The starting design is an 88-residue minibinder against a dinitrogenase iron-molybdenum cofactor biosynthesis domain-containing protein from Spirochaetota. Every structure and outcome here is computed, and none has been checked by experiment.

Target sequence: MKTAITIWNGRVAPVFDVARQCLLIENESRLEVPIPDGSAAFKASFFGDHSVSRVLCGAISREYENALVVSGIEVISFIAGPLEQVLDAWRAGNLVQAHFSMPGCGCRRRRCRNRGQGHSLNR

Starting binder: QTGLEWLMERQGLSEEEAVMTLSAYVVRALNEAGFSFDAKNLSPKMRKVVEKAIEQLAEVEDFEEFVNSDEFDDFAESLTKEAEKVEQ

Folding the sequences together gives this model.
């Protein structure tokens, strides 16, 4: 199974749509490759041509996400953090999106969903 | 403490990294609403909508609390409605 991680400035790229580089990972090997400019379909084809089955990325617009999913690529999105920390957690089987989601995102929304049961400011 | 200040201080981000992070929140809000767009190729009107949204996020007080609140859900809904209007 080969995984691509979009990267920028030593971090997981905050926005997939504009990321120019990714890291291809398979077993013990990793390779940094440029992501070509192009449509959502073209980028999905690029990842497919590299035998990528999973993409780890930051935010991603629906158009790109759908193109990846239609091509059979699993998308794990809204990941943030320094690349090496994310990689370490992922390889250890400890990649929990809450740990590497931007603070106050998905994880916090799940913890704060009890707020929807009442109008009080108690949480 | 504004959202921009919080990201730079609490997350140790440069200003460029913080602005990109705020952009990521805008993109995620549109994605979760099911709005289909290409953040790399925004129309001039859509670019203004996105830039306004980023500025709004940059100025919120108690950013962490805001992004976990119903106010963020209201923000995302308003953003999506503006996006749909300009992309007709």
């Amino acid at each position: 199974m080969k995984t691509a991680i979009t990267i920028w400035n030593g971090r997981v790229a905050p926005v997939f749509d504009v990321a120019r580089q990714c890291l291809l990972i398979e077993n013990e090997s990793r390779l940094e490759v440029p992501i070509p400019d192009g449509s959502a379909a073209f980028k999905a084809s690029f990842f497919g041509d590299h035998s990528v089955s999973r993409v780890l990325c930051g935010a991603i617009s629906r158009e790109y996400e759908n193109a990846l999913v239609v091509s059979g690529i699993e998308v794990i999105s809204f990941i943030a953090g320094p690349l090496e920390q994310v990689l370490d957690a992922w390889r250890a089987g400890n990649l929990v999106q809450a740990h590497f989601s931007m603070p106050g995102c998905g994880c916090r929304r799940r913890r704060c969903r009890n707020r929807g049961q009442g109008h009080s400011l108690n949480r | 403490q504004t959202g921009l200040e919080w990201l730079m201080e609490r997350q140790g981000l440069s200003e460029e990294e913080a602005v990109m992070t705020l952009s990521a929140y805008v993109v995620r809000a549109l994605n979760e609403a099911g709005f289909s767009f290409d953040a790399k190729n925004l129309s001039p009107k859509m670019r203004k909508v996105v830039e306004k949204a980023i500025e709004q996020l940059a100025e919120v007080e108690d950013f962490e609390e805001f992004v976990n609140s119903d106010e963020f859900d209201d923000f995302a809904e308003s953003l999506t409605k503006e996006a749909e209007k300009v992309e007709q």

The binder lays its second helix across several target loops. Along that helix, M20, A24 and V27 meet a largely nonpolar surface formed by the target's W8, P14, V15, A59, I60 and M102, while Y25 and N31 hydrogen-bond to target backbone. The following binder loop, including F37 to K40, reaches a more polar patch around the target's D17, S61 and Y64. Each mutant is compared with the reference, the best design so far.

What does Q11->Y do in the binder's first helix? It is predicted to diminish binding. The glutamine has no lasting contact, and the tyrosine finds the target's P103. However, binder V27 loses target S61, and binder N68 loses its hydrogen bond to the backbone of target G104. Those losses may outweigh the gain, and the swap is dropped.

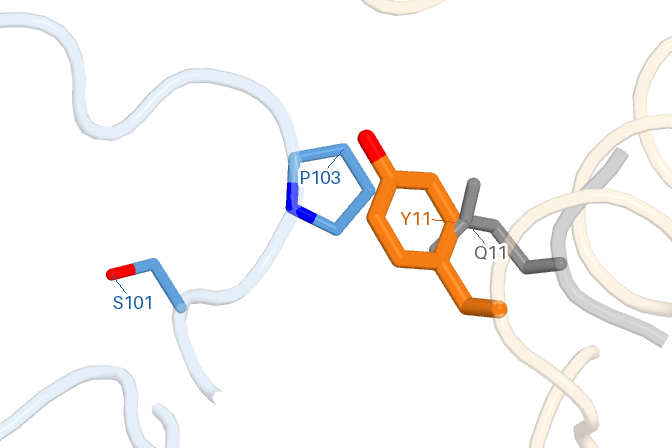
Q11->Y near the target's S101 and P103, with the old side chain in gray, the new one in orange and target residues in blue. These views use one predicted model apiece and draw its polar contacts as dashes; the text counts only contacts that most of the models share.

How about K40->N in the binder's loop? Predicted binding is essentially unchanged. The lysine touches the target's V18 and forms a salt bridge with D37, but also sits near the positive K43. Asparagine gives up both attraction and repulsion, which may cancel, and rests against target D17 and V18. The reference stays.

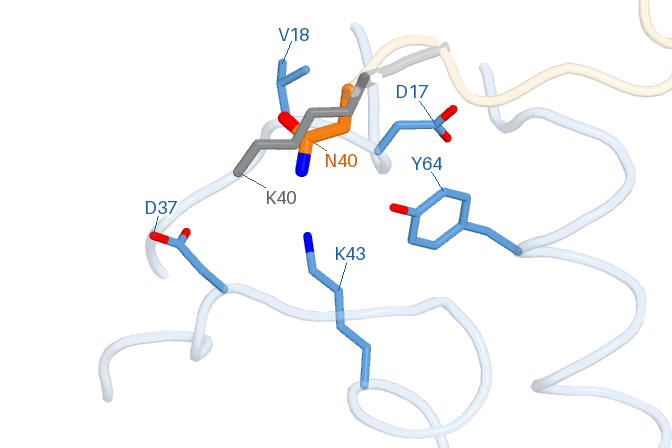
K40->N among the target's D17, V18, D37, K43 and Y64.

What happens with T21->Y + K40->N? This mutant is expected to be a stronger binder and becomes the reference. In helix 2, threonine only grazes the target's P14, whereas tyrosine reaches R11, P14 and A80 and hydrogen-bonds to R11. N40 behaves as before. Since that swap is neutral alone, the tyrosine probably supplies the gain by covering surface that threonine cannot reach.

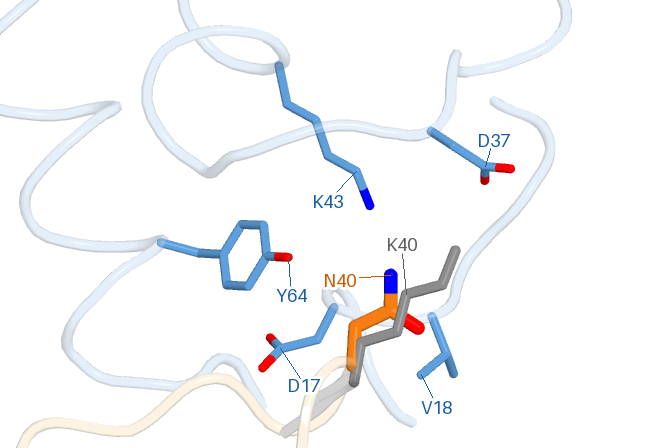
The K40->N swap of this pair, with the target's D17, V18, D37, K43 and Y64.

How does R28->D + N68->K fare? It is predicted to impair binding severely, with no reliable pose. In the reference, R28 of helix 2 lies against the target's F78, G104 and C105, N68 of helix 4 touches target R108, and both hydrogen-bond to the G104 backbone. Aspartate lacks arginine's reach, and lysine could bring a positive charge near R108. Either might be responsible.

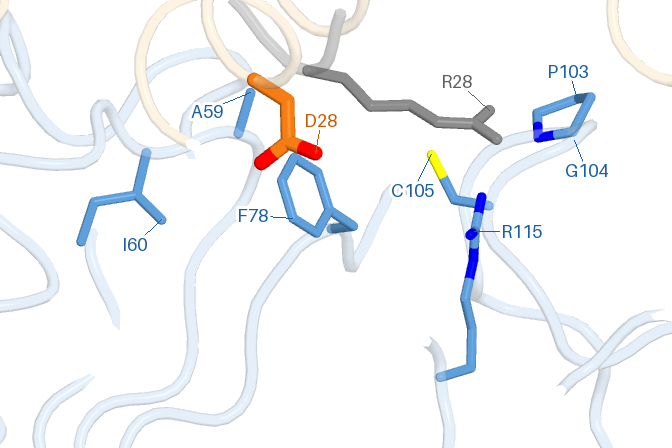
R28->D laid onto the reference pose, near the target's F78, G104 and C105.

And Y25->I + V27->L, both in helix 2? The mutant is expected to be a far weaker binder, and its position on the target is uncertain. Y25 normally covers the target's M102 and P103 and hydrogen-bonds to the P103 backbone, which isoleucine's side chain cannot do. V27 nestles among target V15, A59, I60 and S61, where leucine may fit poorly. The two effects cannot be separated.

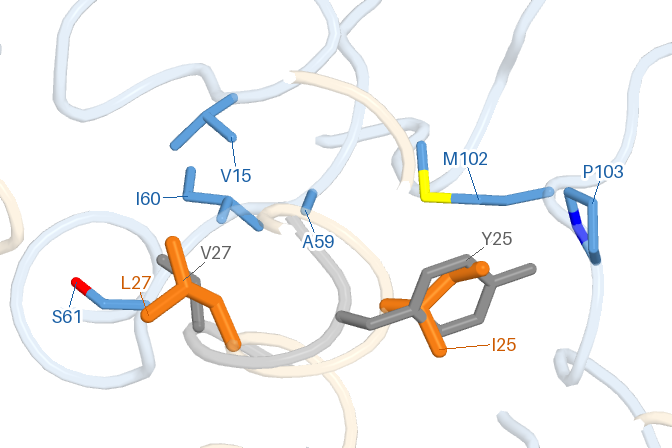
Y25->I + V27->L with the target's V15, A59, I60, S61, M102 and P103.

What comes of A24->I + E32->Y in the same helix? The pair is computed to be strongly unfavorable. Alanine sits against the target's P14 and M102; isoleucine keeps P14 but trades M102 for A59 and F78. E32 only brushes target R62, and Y32 finds no steady partner. The binder shifts, and its E16, E17 and Y21 lose contacts with target W8, N9 and A80, respectively. Extra bulk at position 24 may be displacing the helix.

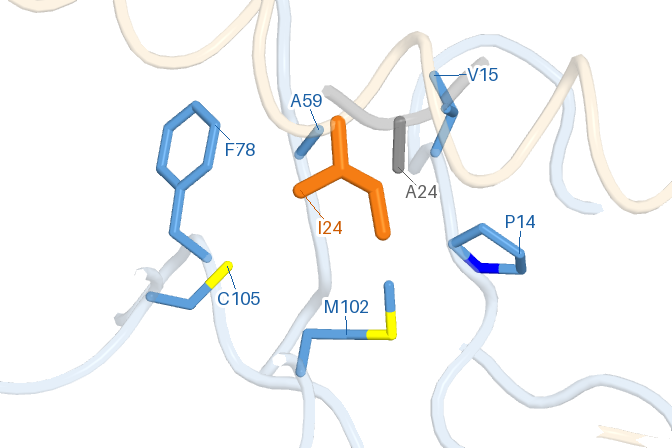
A24->I among the target's P14, A59, F78 and M102.

What is the effect of Y25->F + A39->L? The mutant is predicted to bind more weakly. Phenylalanine still touches the target's P103, but loses M102 and, lacking a hydroxyl, the hydrogen bond. In the loop, L39 touches target D17 without the backbone hydrogen bond that A39 makes. The pose moves, and despite some new contacts, binder F37 loses its bond to target S61. Lost polar anchoring is a plausible cause.

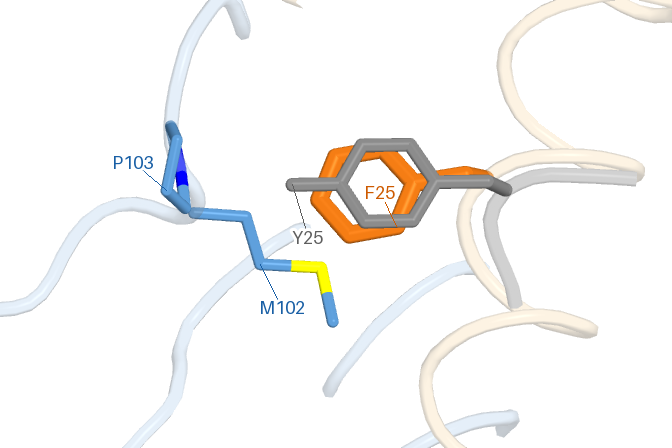
Y25->F beside the target's M102 and P103.

How does the binder's loop respond to S36->A + F37->I? These swaps are predicted to impair binding. S36 has only glancing contact with the target's R62 and E63, and alanine has no stable contact. I37 keeps the backbone hydrogen bond to target S61 but loses the packing that phenylalanine provides there. Binder A24 and R28 also slip from target M102 and C105, so the loop may help seat the helix.

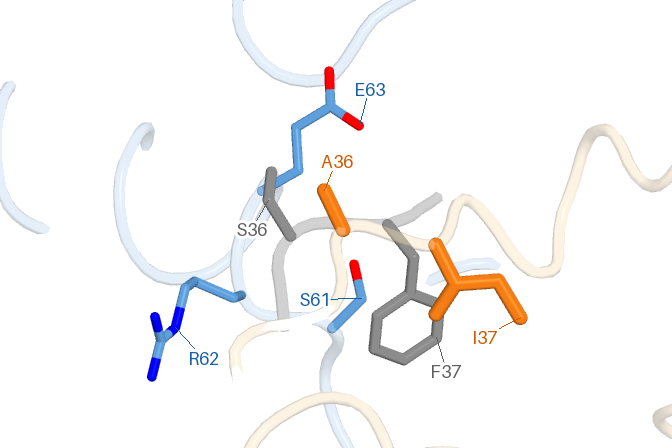
S36->A + F37->I near the target's S61, R62 and E63.

What about A24->Q + A39->L? This mutant is expected to be a weaker binder. Glutamine hydrogen-bonds to the target's P14 backbone and reaches A59 and F78, giving up alanine's packing against P14 and M102. L39 again lacks the bond to target D17. Binder Y21 gains contacts, but N31 and N68 lose hydrogen bonds to target E65 and G104. Either swap could contribute.

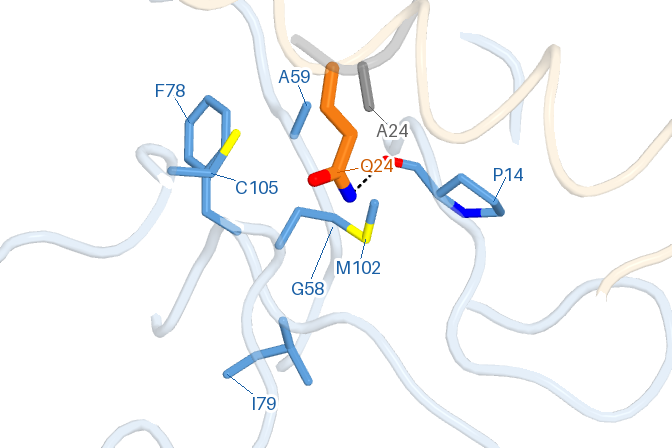
A24->Q with the target's P14, A59, F78 and M102.

What does A24->E do alone? It is predicted to diminish binding sharply, leaving no trustworthy pose. A larger, charged side chain now replaces the methyl group that meets the target's P14 and M102. Burying a carboxylate there would be costly. Together with the isoleucine and glutamine mutants, this suggests a site best suited to something small and nonpolar.

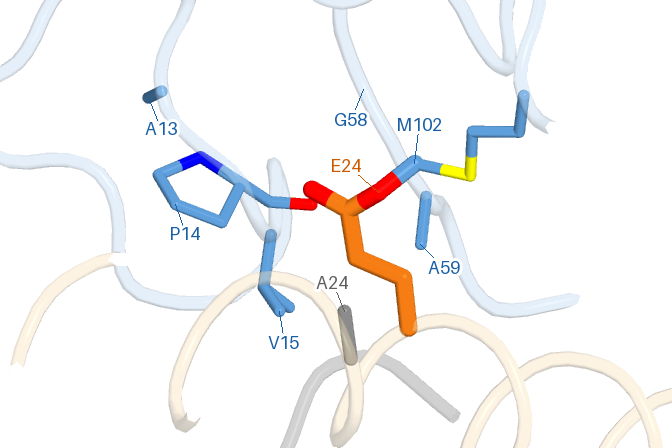
A24->E near the target's P14, V15, A59 and M102.

Where does W6->Y + Y25->R lead? The mutant is predicted to bind far more weakly, and no dependable pose emerges. W6 in helix 1 and Y25 in helix 2 both rest on the target's P103. Aromatic rings stack well against proline, so shrinking one and exchanging the other for a flexible, charged chain may undo that grip.

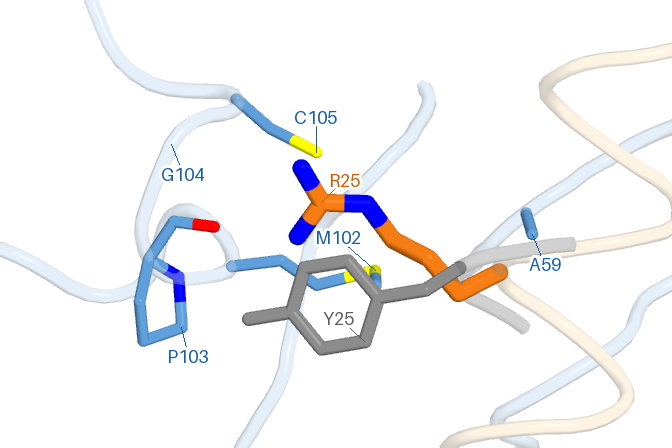
Y25->R laid onto the reference pose, beside the target's M102, P103, G104 and C105.

How does E17->Y + N31->T play out along helix 2? It is computed to be highly unfavorable. E17 touches the target's W8 and hydrogen-bonds to N9. Tyrosine keeps W8, drops N9, and adds packing on R11 and P14 and bonds to R11 and the V12 backbone. T31 retains asparagine's bonds to target I60 and R62 but loses E65 and F78. Those losses may matter, though the contacts do not readily explain so large a decline.

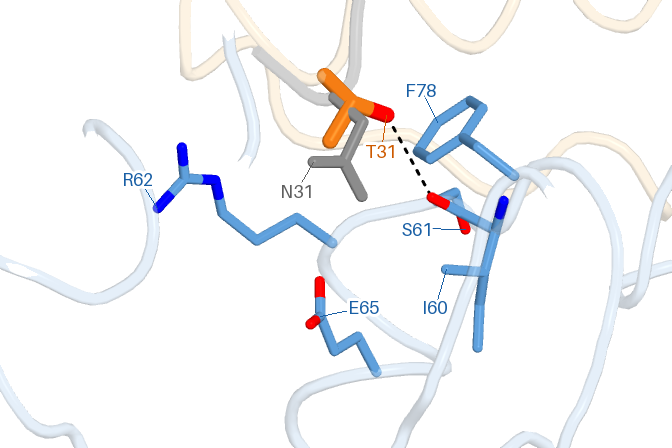
N31->T with the target's I60, R62, E65 and F78.

And Y25->R + F35->H? This is expected to be a much weaker binder, without a credible pose. F35, in the binder's loop, scarcely meets target R62, while Y25 engages target M102 and P103. Every mutant lacking Y25 has fared worse, which points to that tyrosine, although each carries a second swap.

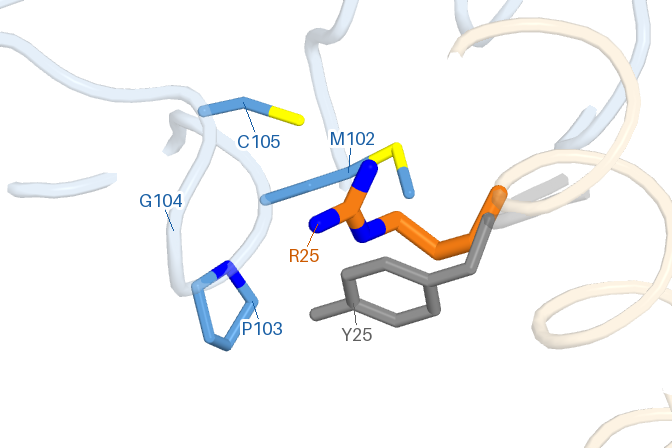
Y25->R in this pair, placed on the reference pose near the target's M102, P103, G104 and C105.

What follows from Y21->T + V27->I? The pair is predicted to diminish binding. Threonine gives up the target's R11 and A80 and only skims P14 and M102. Isoleucine keeps the same target neighbors as valine: V15, A59, I60 and S61. Binder N40 gains hydrogen bonds to target D17 and Y64, but the missing ring at position 21 is the likelier influence.

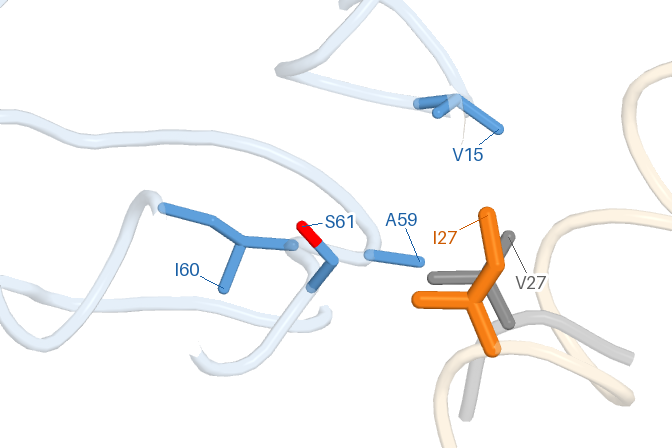
V27->I among the target's V15, A59, I60 and S61.

What does Q11->Y do now that the reference carries Y21 and N40? It is predicted to boost binding and is carried forward. The glutamine still has no steady contact, but this time tyrosine lands on the target's A80 instead of P103. Nearby, binder R10 bonds to the backbone of target H99, and binder G12 and L13 engage target R11. Some contacts go, including the bond from binder Y21 to R11. The earlier swaps, probably Y21, seem to change where this ring can settle.

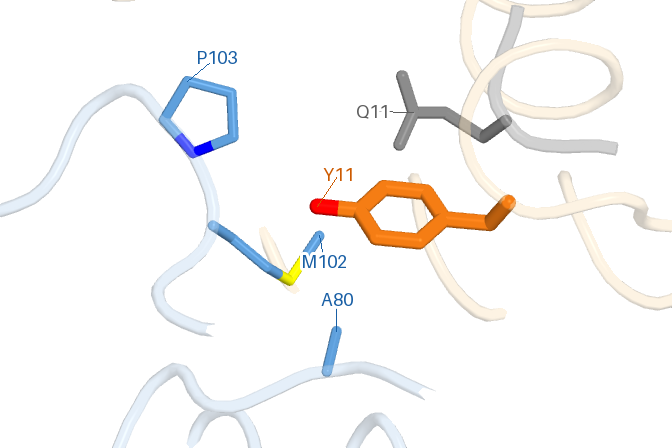
Q11->Y with the target's A80, M102 and P103.

What does S23->L + L30->F bring to helix 2? The mutant is predicted to bind more tightly and becomes the reference. Serine hardly reaches the target's V15, while leucine packs against it, a natural nonpolar match. Position 30 has no steady target contact with either side chain, so any effect there is probably indirect. Binder A24 regains target M102 but loses P14, and binder N40 gains a hydrogen bond to target D37. Neither swap is tested alone.

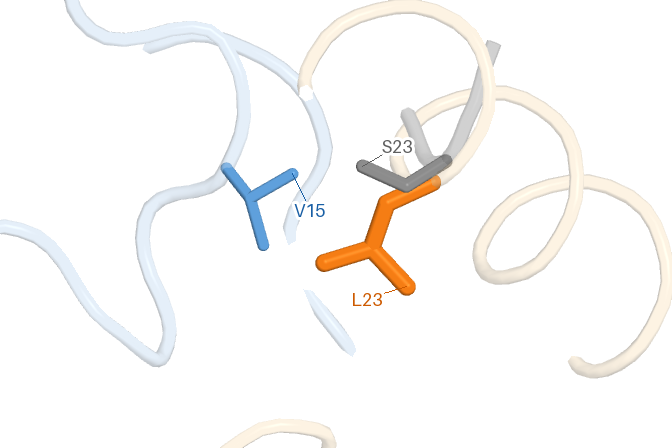
S23->L next to the target's V15.

That mutant is the best overall, carrying Q11->Y + T21->Y + S23->L + L30->F + K40->N. It is expected to be a far stronger binder than the starting design, and its interface is modelled with confidence.

Final binder: QTGLEWLMERYGLSEEEAVMYLLAYVVRAFNEAGFSFDANNLSPKMRKVVEKAIEQLAEVEDFEEFVNSDEFDDFAESLTKEAEKVEQ

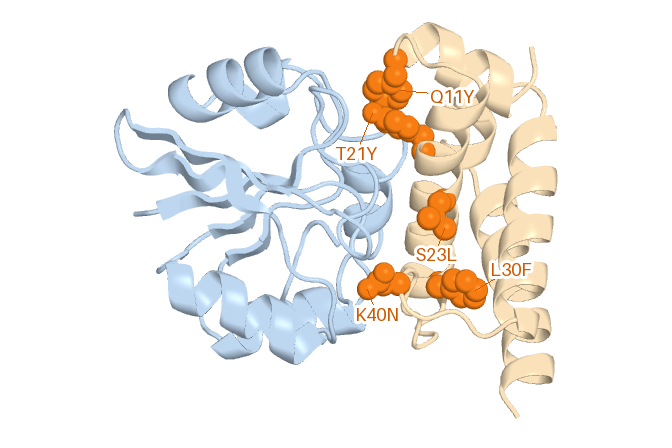
The whole final complex, with the target in pale blue, the binder in pale orange and side chains that differ from the start as orange spheres.

For this target, the predictions favor a closely fitted helix with aromatic rings around it. Binder position 24 should stay small and nonpolar beside target M102. Leucine at 23 suits target V15, and valine at 27 suits A59 and I60. Tyrosine is favored at 21, over target P14, and at 25, where it covers M102 and bonds to the P103 backbone. Another at 11 helps in the design that already has Y21 and N40.

The predictions also favor keeping the binder's W6, E17, R28, N31, F37, A39 and N68, though these are only changed in pairs. Most of them hydrogen-bond to the target, often to or through backbone, while the salt bridge at position 40 appears dispensable. Avoid bulk or charge at 24, replacing Y25, and trading existing hydrogen bonds for extra contact elsewhere.